Client: The target is a DUF1476 family protein from Rhizobium.

Target sequence: MADLGDRKKAMEDQYFQDAERSIKLKSRMDKLLAQWIAGLIGRDDVAGYGAEITDARFKGGGDAGVLSKTISDLQAAGQNVSEQDVAAKMSEFLVEAAGQP

Starting minibinder: MKKKKFSKKFRYSLFRELKEYAKKDFPDVDYKYGVYPIFSFAYYFLKEKEKEGFPSEKKVKKAAIKKYKKNKKDLGENLKNYASYHFIEDYDID

Backbone model:
Amino acid sequence: MADLGDRKKAMEDQYFQDAERSIKLKSRMDKLLAQWIAGLIGRDDVAGYGAEITDARFKGGGDAGVLSKTISDLQAAGQNVSEQDVAAKMSEFLVEAAGQP
Amino acid sequence: MKKKKFSKKFRYSLFRELKEYAKKDFPDVDYKYGVYPIFSFAYYFLKEKEKEGFPSEKKVKKAAIKKYKKNKKDLGENLKNYASYHFIEDYDID
């Protein structure tokens, strides 16, 4: 029977692994989202736009910051894309990101 | 020469230390979900150091903690906001 110290360490490691996996998935999702929106708004520097999305994630409280920034960018470019449409695409890209090796 | 990546042991050591600093600085945050801004900060900081090359893991940890302390007001805002708006976290992938 594993002692309590070993069980606690295993639980902490799993917690950190789950958190790190989530961060990696959101990083991949942000890149996919950047590709899609950059195409809609005519932004040539897709990598640079992706960096702006990541910055919005840190400054705007996660997914909410990303959503707010991308909607603002779409509206400024005259695109008729709703908040619900962007949120749905974010969920779709998250699933796509999870399928990557 | 290929750049070496940070070990799992080192990354988790840094996550643990930063979480403890955050708990002391911002005790009212729900850390079930509120750690993600801190772990994201650490993740991207380490990715940047992997690109630059790094002199030692000990020096990188000190730099990460120093940057956390310098930016903790903004990170505290992100901790509170993230705990309120984390609706897209994980999806089943299996």

Consultant: The structures and binding effects described here, however plausible, are predictions rather than measurements.

Client: True or false: compared with the starting binder, our first incumbent, p.Arg16Leu/p.Ile93Trp changes binding very little.

Consultant: False; predicted binding deteriorates. Binder Arg16, in helix 1, forms a salt bridge with target Glu12 and lies against target Phe16, while binder loop residue Ile93 meets target Ala98. The variant has no reliable placement, and this trial cannot separate the swaps.

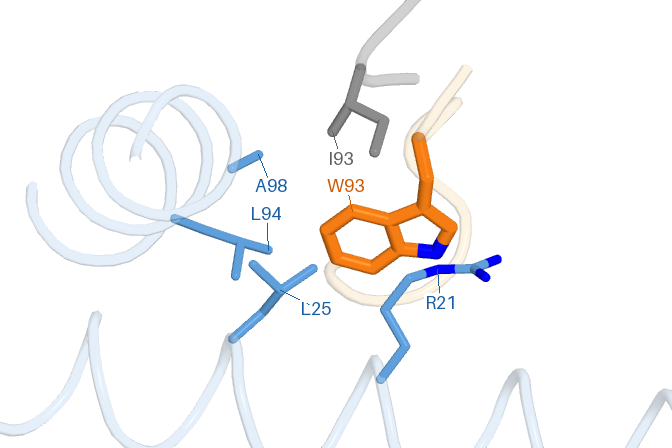
Binder p.Ile93Trp, old side chain gray and new orange, with target Leu94 and Ala98 in blue. These views use one predicted model apiece and draw its polar contacts as dashes; only those that persist from model to model count as bonds in the text.

Client: How does p.Tyr91Leu change affinity?

Consultant: It probably leaves it unchanged, so the incumbent stays. The binder shifts, but leucine in helix 3 touches target Leu94 as tyrosine does, suggesting that this contact needs no ring.

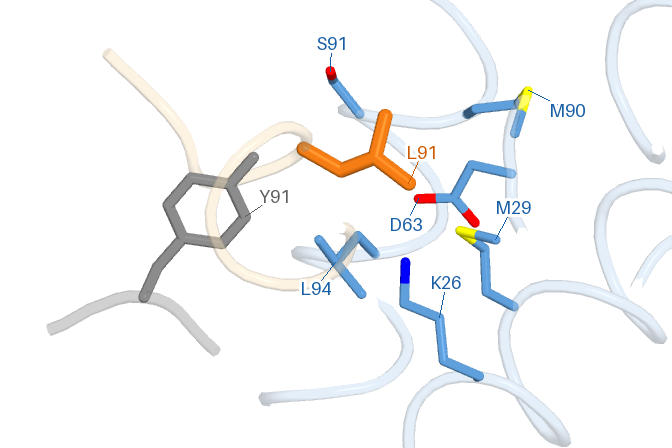
Binder p.Tyr91Leu near target Leu94, with the old binder overlaid on the new pose.

Client: Briefly, what is the expected effect of p.Arg11Asn/p.Tyr12Ser?

Consultant: It is expected to diminish binding. Binder Arg11 pairs with target Glu20, and binder Tyr12 rests on target Asp13 and Phe16. No dependable pose emerges with the replacements, perhaps because short, neutral side chains cannot supply that reach and charge.

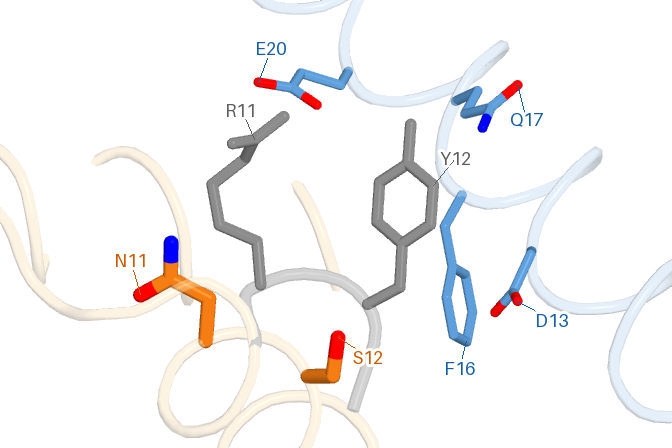
Binder p.Arg11Asn/p.Tyr12Ser with target Asp13, Phe16 and Glu20.

Client: Evaluate p.Arg16Leu alone against the incumbent.

Consultant: It probably underperforms. Its placement is uncertain even with binder Ile93 intact. Leucine cannot reproduce arginine's salt bridge to target Glu12, which may explain the loss.

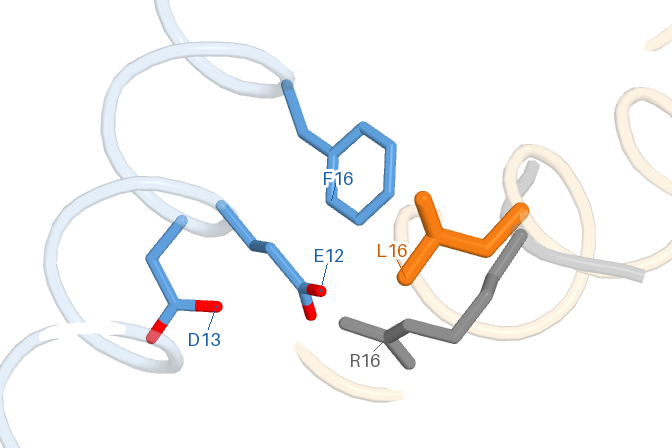
Binder p.Arg16Leu, overlaid on the earlier pose, with target Glu12 and Phe16.

Client: True or false: p.Ile93Glu changes binding very little.

Consultant: True, as modelled, and the swap is set aside. Glutamate gives up isoleucine's contact with target Ala98 and finds no lasting partner, while a shifted pose brings binder Tyr44 against target Ser27. The loop contact looks dispensable.

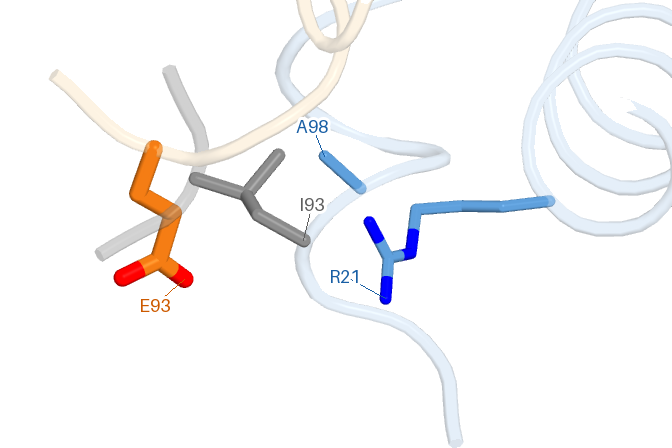
Binder p.Ile93Glu with target Arg21 and Ala98.

Client: What does p.Val35Leu do to affinity?

Consultant: It probably raises it, making this the incumbent. The local contact doesn't explain why: valine in helix 2 sits against target Tyr15, which leucine only grazes. The benefit may be indirect, as binder Lys19 gains a salt bridge to target Glu12 and contact with target Phe16. Against that, binder Phe15 leaves target Glu20, and binder Arg11 nears the like-charged target Lys24.

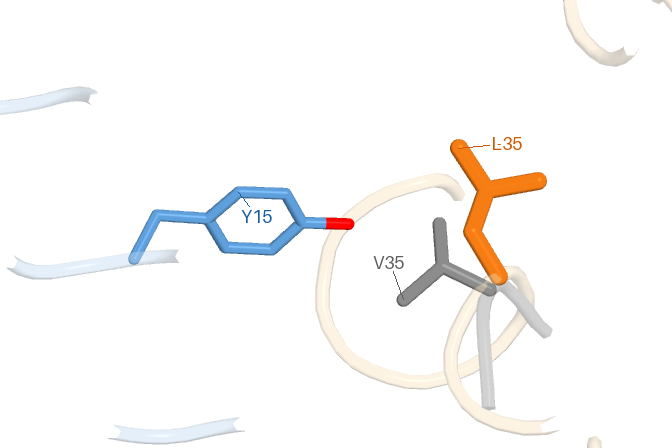
Binder p.Val35Leu with target Tyr15.

Client: For my report, what should I expect from p.Tyr12Lys?

Consultant: Expect greatly diminished binding. The incumbent's tyrosine lies against target Phe16 and Gln17 and hydrogen-bonds to target Glu20. Lysine yields no credible pose; a flexible, charged chain seems a poor substitute for the ring.

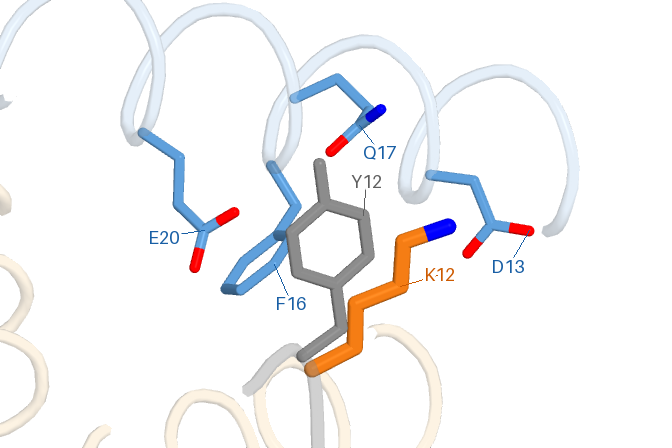
Binder p.Tyr12Lys with target Phe16, Gln17 and Glu20.

Client: How does p.Arg11His compare with the incumbent?

Consultant: It probably underperforms by a wide margin. Arginine's salt bridge to target Glu20 gives way to an unresolved placement. Histidine is shorter and mostly neutral, so it presumably cannot sustain that pairing.

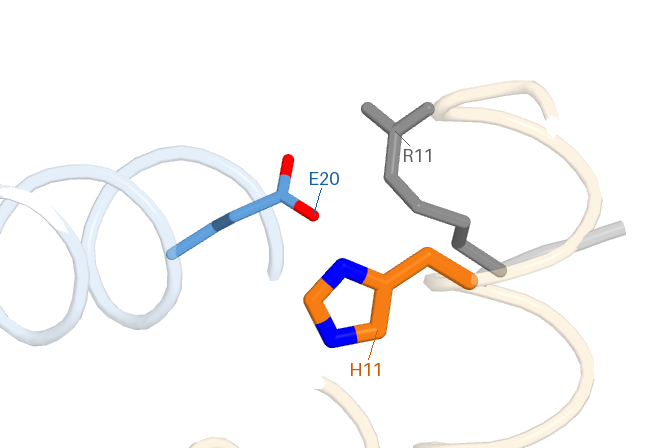
Binder p.Arg11His, overlaid on the earlier pose, with target Glu20.

Client: True or false: p.Pro37Ile makes little difference to binding.

Consultant: True in this prediction, so the incumbent stands. Both side chains merely brush target Phe58. As the pose shifts, binder Phe15 and Tyr36 gain contacts with target Glu20 and Ile23 respectively, but losses, including binder Tyr12's hydrogen bond, may offset them.

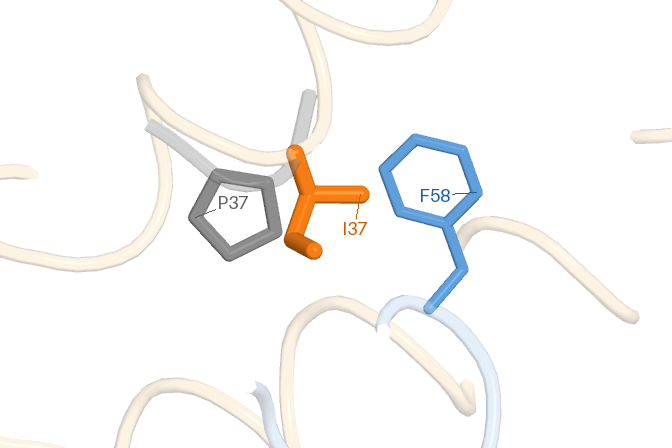
Binder p.Pro37Ile with target Phe58.

Client: How does p.Tyr12His change affinity?

Consultant: It probably leaves it unchanged, and tyrosine stays. Histidine preserves the contacts with target Phe16 and Gln17 and the hydrogen bond to target Glu20. A flat ring with a polar group appears to be what suits this position.

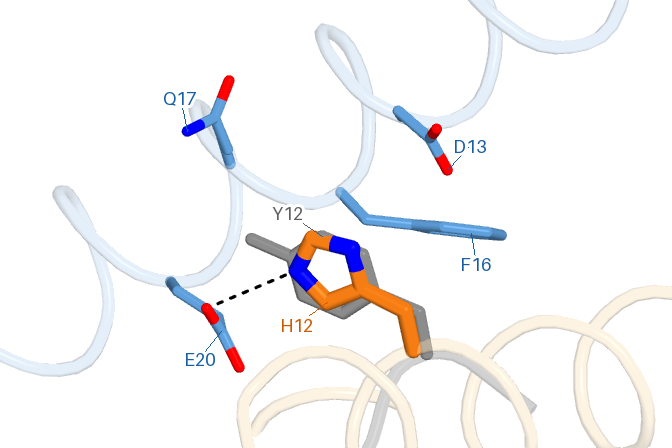
Binder p.Tyr12His with target Phe16, Gln17 and Glu20.

Client: In short, what is the expected effect of p.Ser40Met/p.Ile88Tyr?

Consultant: It is expected to enhance binding, and both swaps carry forward. Binder Ser40 touches only target Ile23, whereas methionine also reaches target Arg57 and Phe58. Binder Tyr88 loses isoleucine's contact with target Leu94, and binder Asn81 gains a hydrogen bond to the backbone of target Lys59. Methionine's nonpolar reach could help, but neither swap is isolated here.

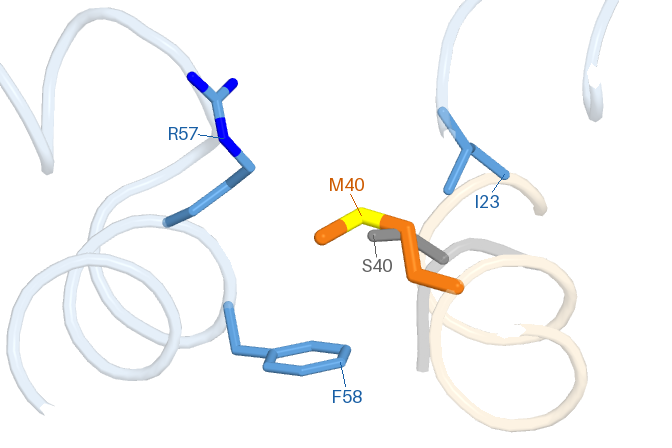
Binder p.Ser40Met with target Ile23, Arg57 and Phe58.

Client: Evaluate p.Tyr43Gln/p.Tyr82Met against that incumbent.

Consultant: It probably underperforms badly. Binder Tyr43 spans target Glu20, Ile23 and Lys24; glutamine retains only the isoleucine contact. Binder Tyr82 covers target loop residues Gly61 and Gly62, where methionine finds no stable hold. The pose moves too. Broad rings may cover these surfaces better, though each swap's share is unknown.

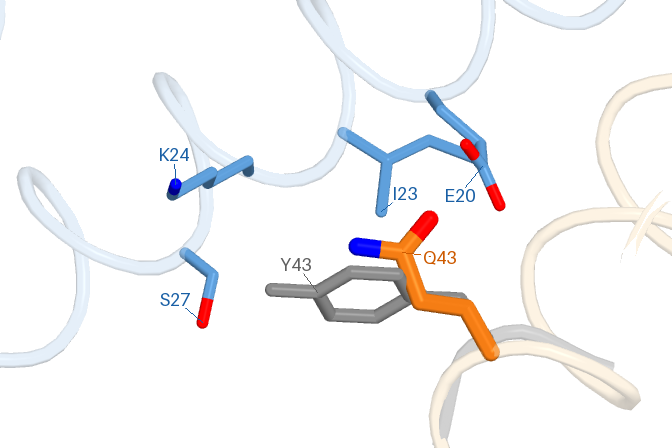
Binder p.Tyr43Gln with target Glu20, Ile23 and Lys24.

Client: True or false: p.Asn78Met hardly alters binding.

Consultant: True, by prediction, so it is not kept. Asparagine skims target Phe58 and Lys59, and methionine settles onto that phenylalanine. Binder Phe87 meanwhile loses target Asp63, possibly cancelling the gain.

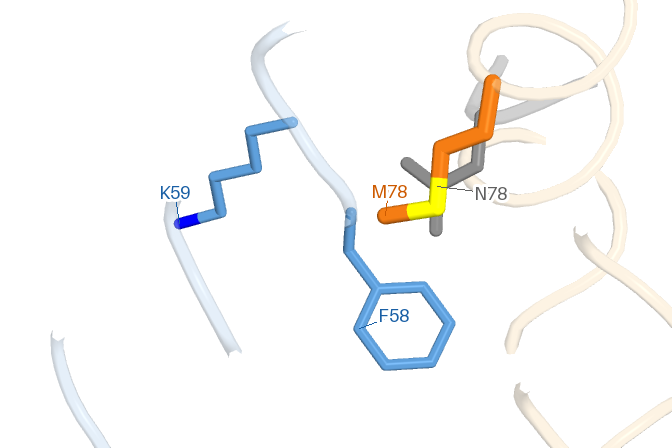
Binder p.Asn78Met with target Phe58 and Lys59.

Client: How does p.Tyr12Asn/p.Tyr43Gln affect affinity?

Consultant: It probably lowers it sharply. Together the two binder tyrosines cover the target helix from Asp13 to Lys24, and with smaller amides no trustworthy pose remains. Lost ring packing is a plausible cause, at either position or both.

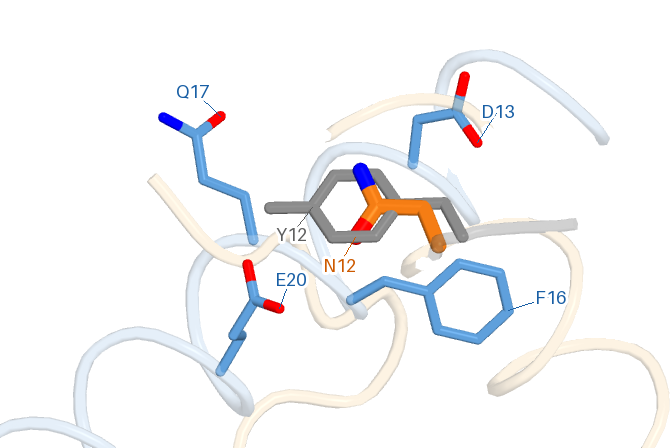
Binder p.Tyr12Asn, overlaid on the earlier pose, with target Asp13, Phe16, Gln17 and Glu20.

Client: What expected effect should I report for p.Tyr44Glu?

Consultant: Weaker predicted binding. Glutamate keeps tyrosine's hydrogen bond to target Ser27 and contact with target Thr54, but loses target Phe58. Binder Phe41 and Leu75 reach that ring in a shifted pose, apparently without compensating. A charge may sit poorly on this partly nonpolar patch.

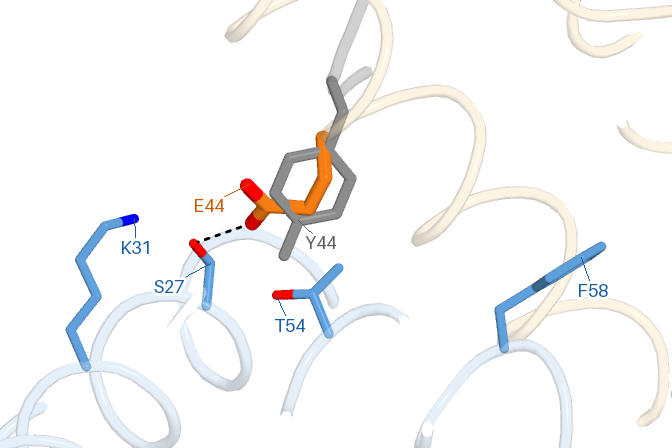
Binder p.Tyr44Glu with target Ser27, Thr54 and Phe58.

Client: Weigh p.Met40Val against the incumbent.

Consultant: It probably falls far short. Valine still meets target Ile23 and Phe58 but misses target Arg57. Binder Tyr44 also loses target Phe58, and binder Tyr82 loses target Gly62. This single swap suggests that methionine's length and flexibility matter beyond its being nonpolar.

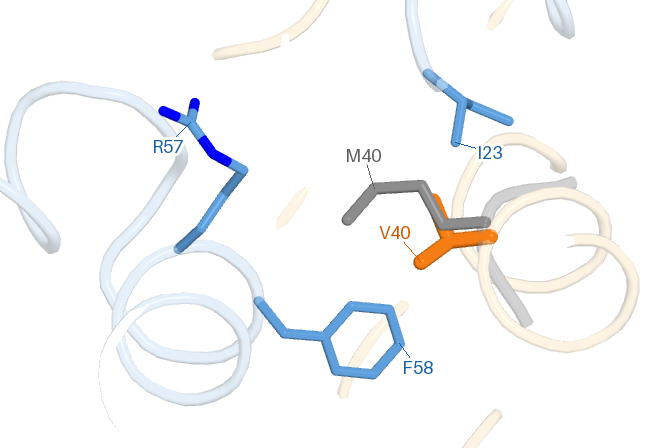
Binder p.Met40Val with target Ile23, Arg57 and Phe58.

Client: True or false: p.Tyr12Lys/p.Tyr82Phe changes binding very little.

Consultant: False; computed binding deteriorates greatly. Lysine keeps target Phe16 and forms a salt bridge with target Asp13, but drops target Gln17 and Glu20. The pose shifts, and binder Lys19 loses its salt bridge. Phenylalanine still covers target Gly61 and Gly62, so suspicion falls on lysine, which also fares poorly alone.

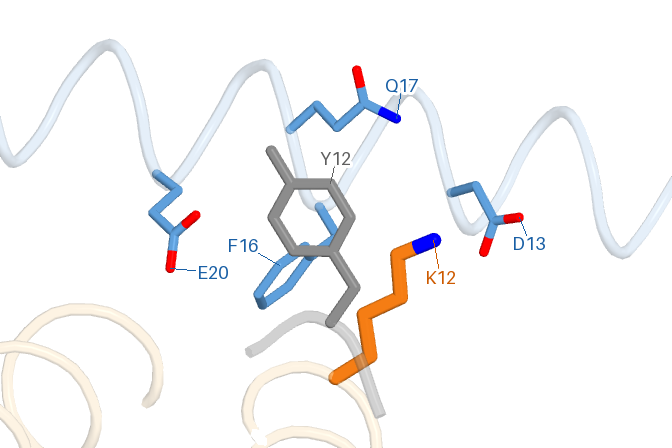
Binder p.Tyr12Lys with target Asp13, Phe16, Gln17 and Glu20.

Client: How does p.Arg11Leu change affinity?

Consultant: It probably lowers it steeply. Arginine both leans on target Glu20 and pairs with its charge. Leucine could offer only the packing, and the variant cannot be placed reliably, again pointing to the salt bridge.

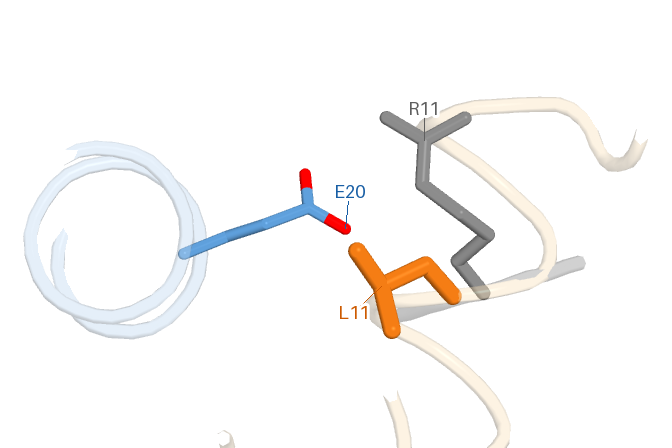
Binder p.Arg11Leu, overlaid on the earlier pose, with target Glu20.

Client: Briefly, what is expected of p.Pro37Ile on the present incumbent?

Consultant: It is expected to enhance binding greatly, and it is kept. Isoleucine rests against target Phe58, which proline scarcely reaches. Neighbouring binder Tyr36 trades target Ala19 for target Ser22 and Ile23, hydrogen-bonding to the serine. The same swap is neutral without p.Ser40Met/p.Ile88Tyr, so context matters: perhaps binder Met40 and Ile37 enclose the target's ring together.

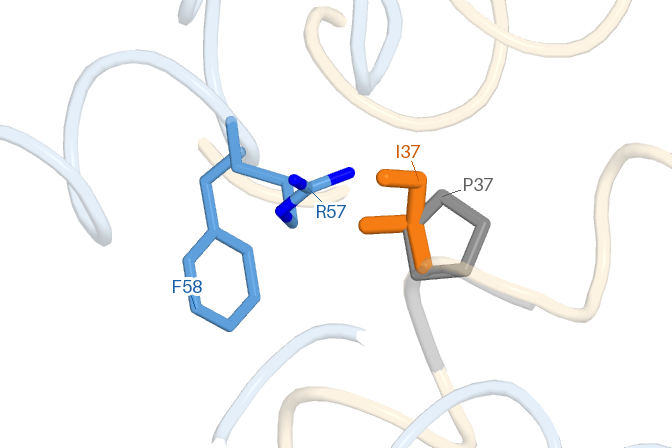
Binder p.Pro37Ile with target Arg57 and Phe58.

Client: Which design is best overall?

Consultant: The one carrying p.Val35Leu/p.Pro37Ile/p.Ser40Met/p.Ile88Tyr, predicted to bind far better than the start.

Its sequence: MKKKKFSKKFRYSLFRELKEYAKKDFPDVDYKYGLYIIFMFAYYFLKEKEKEGFPSEKKVKKAAIKKYKKNKKDLGENLKNYASYHFYEDYDID

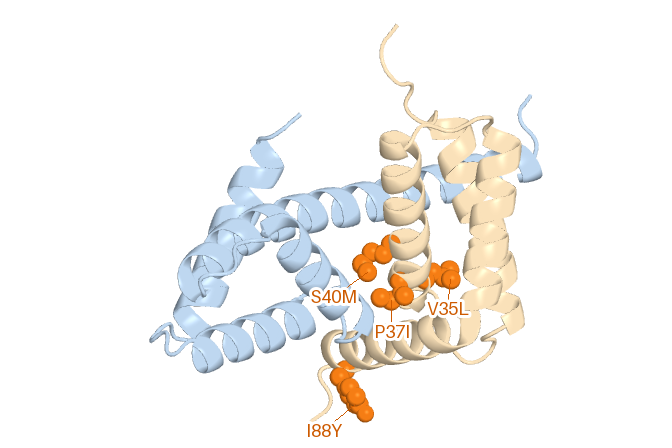
The final complex, target pale blue and binder pale orange, with side chains that differ from the start as orange spheres.

Client: What does this target want from a binder?

Consultant: In binder helix 1, the predictions favor arginines at 11 and 16, facing target Glu20 and Glu12, and a hydrogen-bonding ring at 12, tyrosine or histidine, against target Phe16 and Glu20.

In helix 2 they favor leucine at 35 and nonpolar packing around target Phe58: isoleucine at 37 alongside a long methionine at 40 and tyrosine at 44. Binder Tyr43 and Tyr82 look worth keeping, though that evidence comes from paired swaps, while binder positions 78, 91 and 93 appear tolerant.

They disfavor removing either arginine's charge, lysine at 12, short, branched valine at 40 and an acid at 44.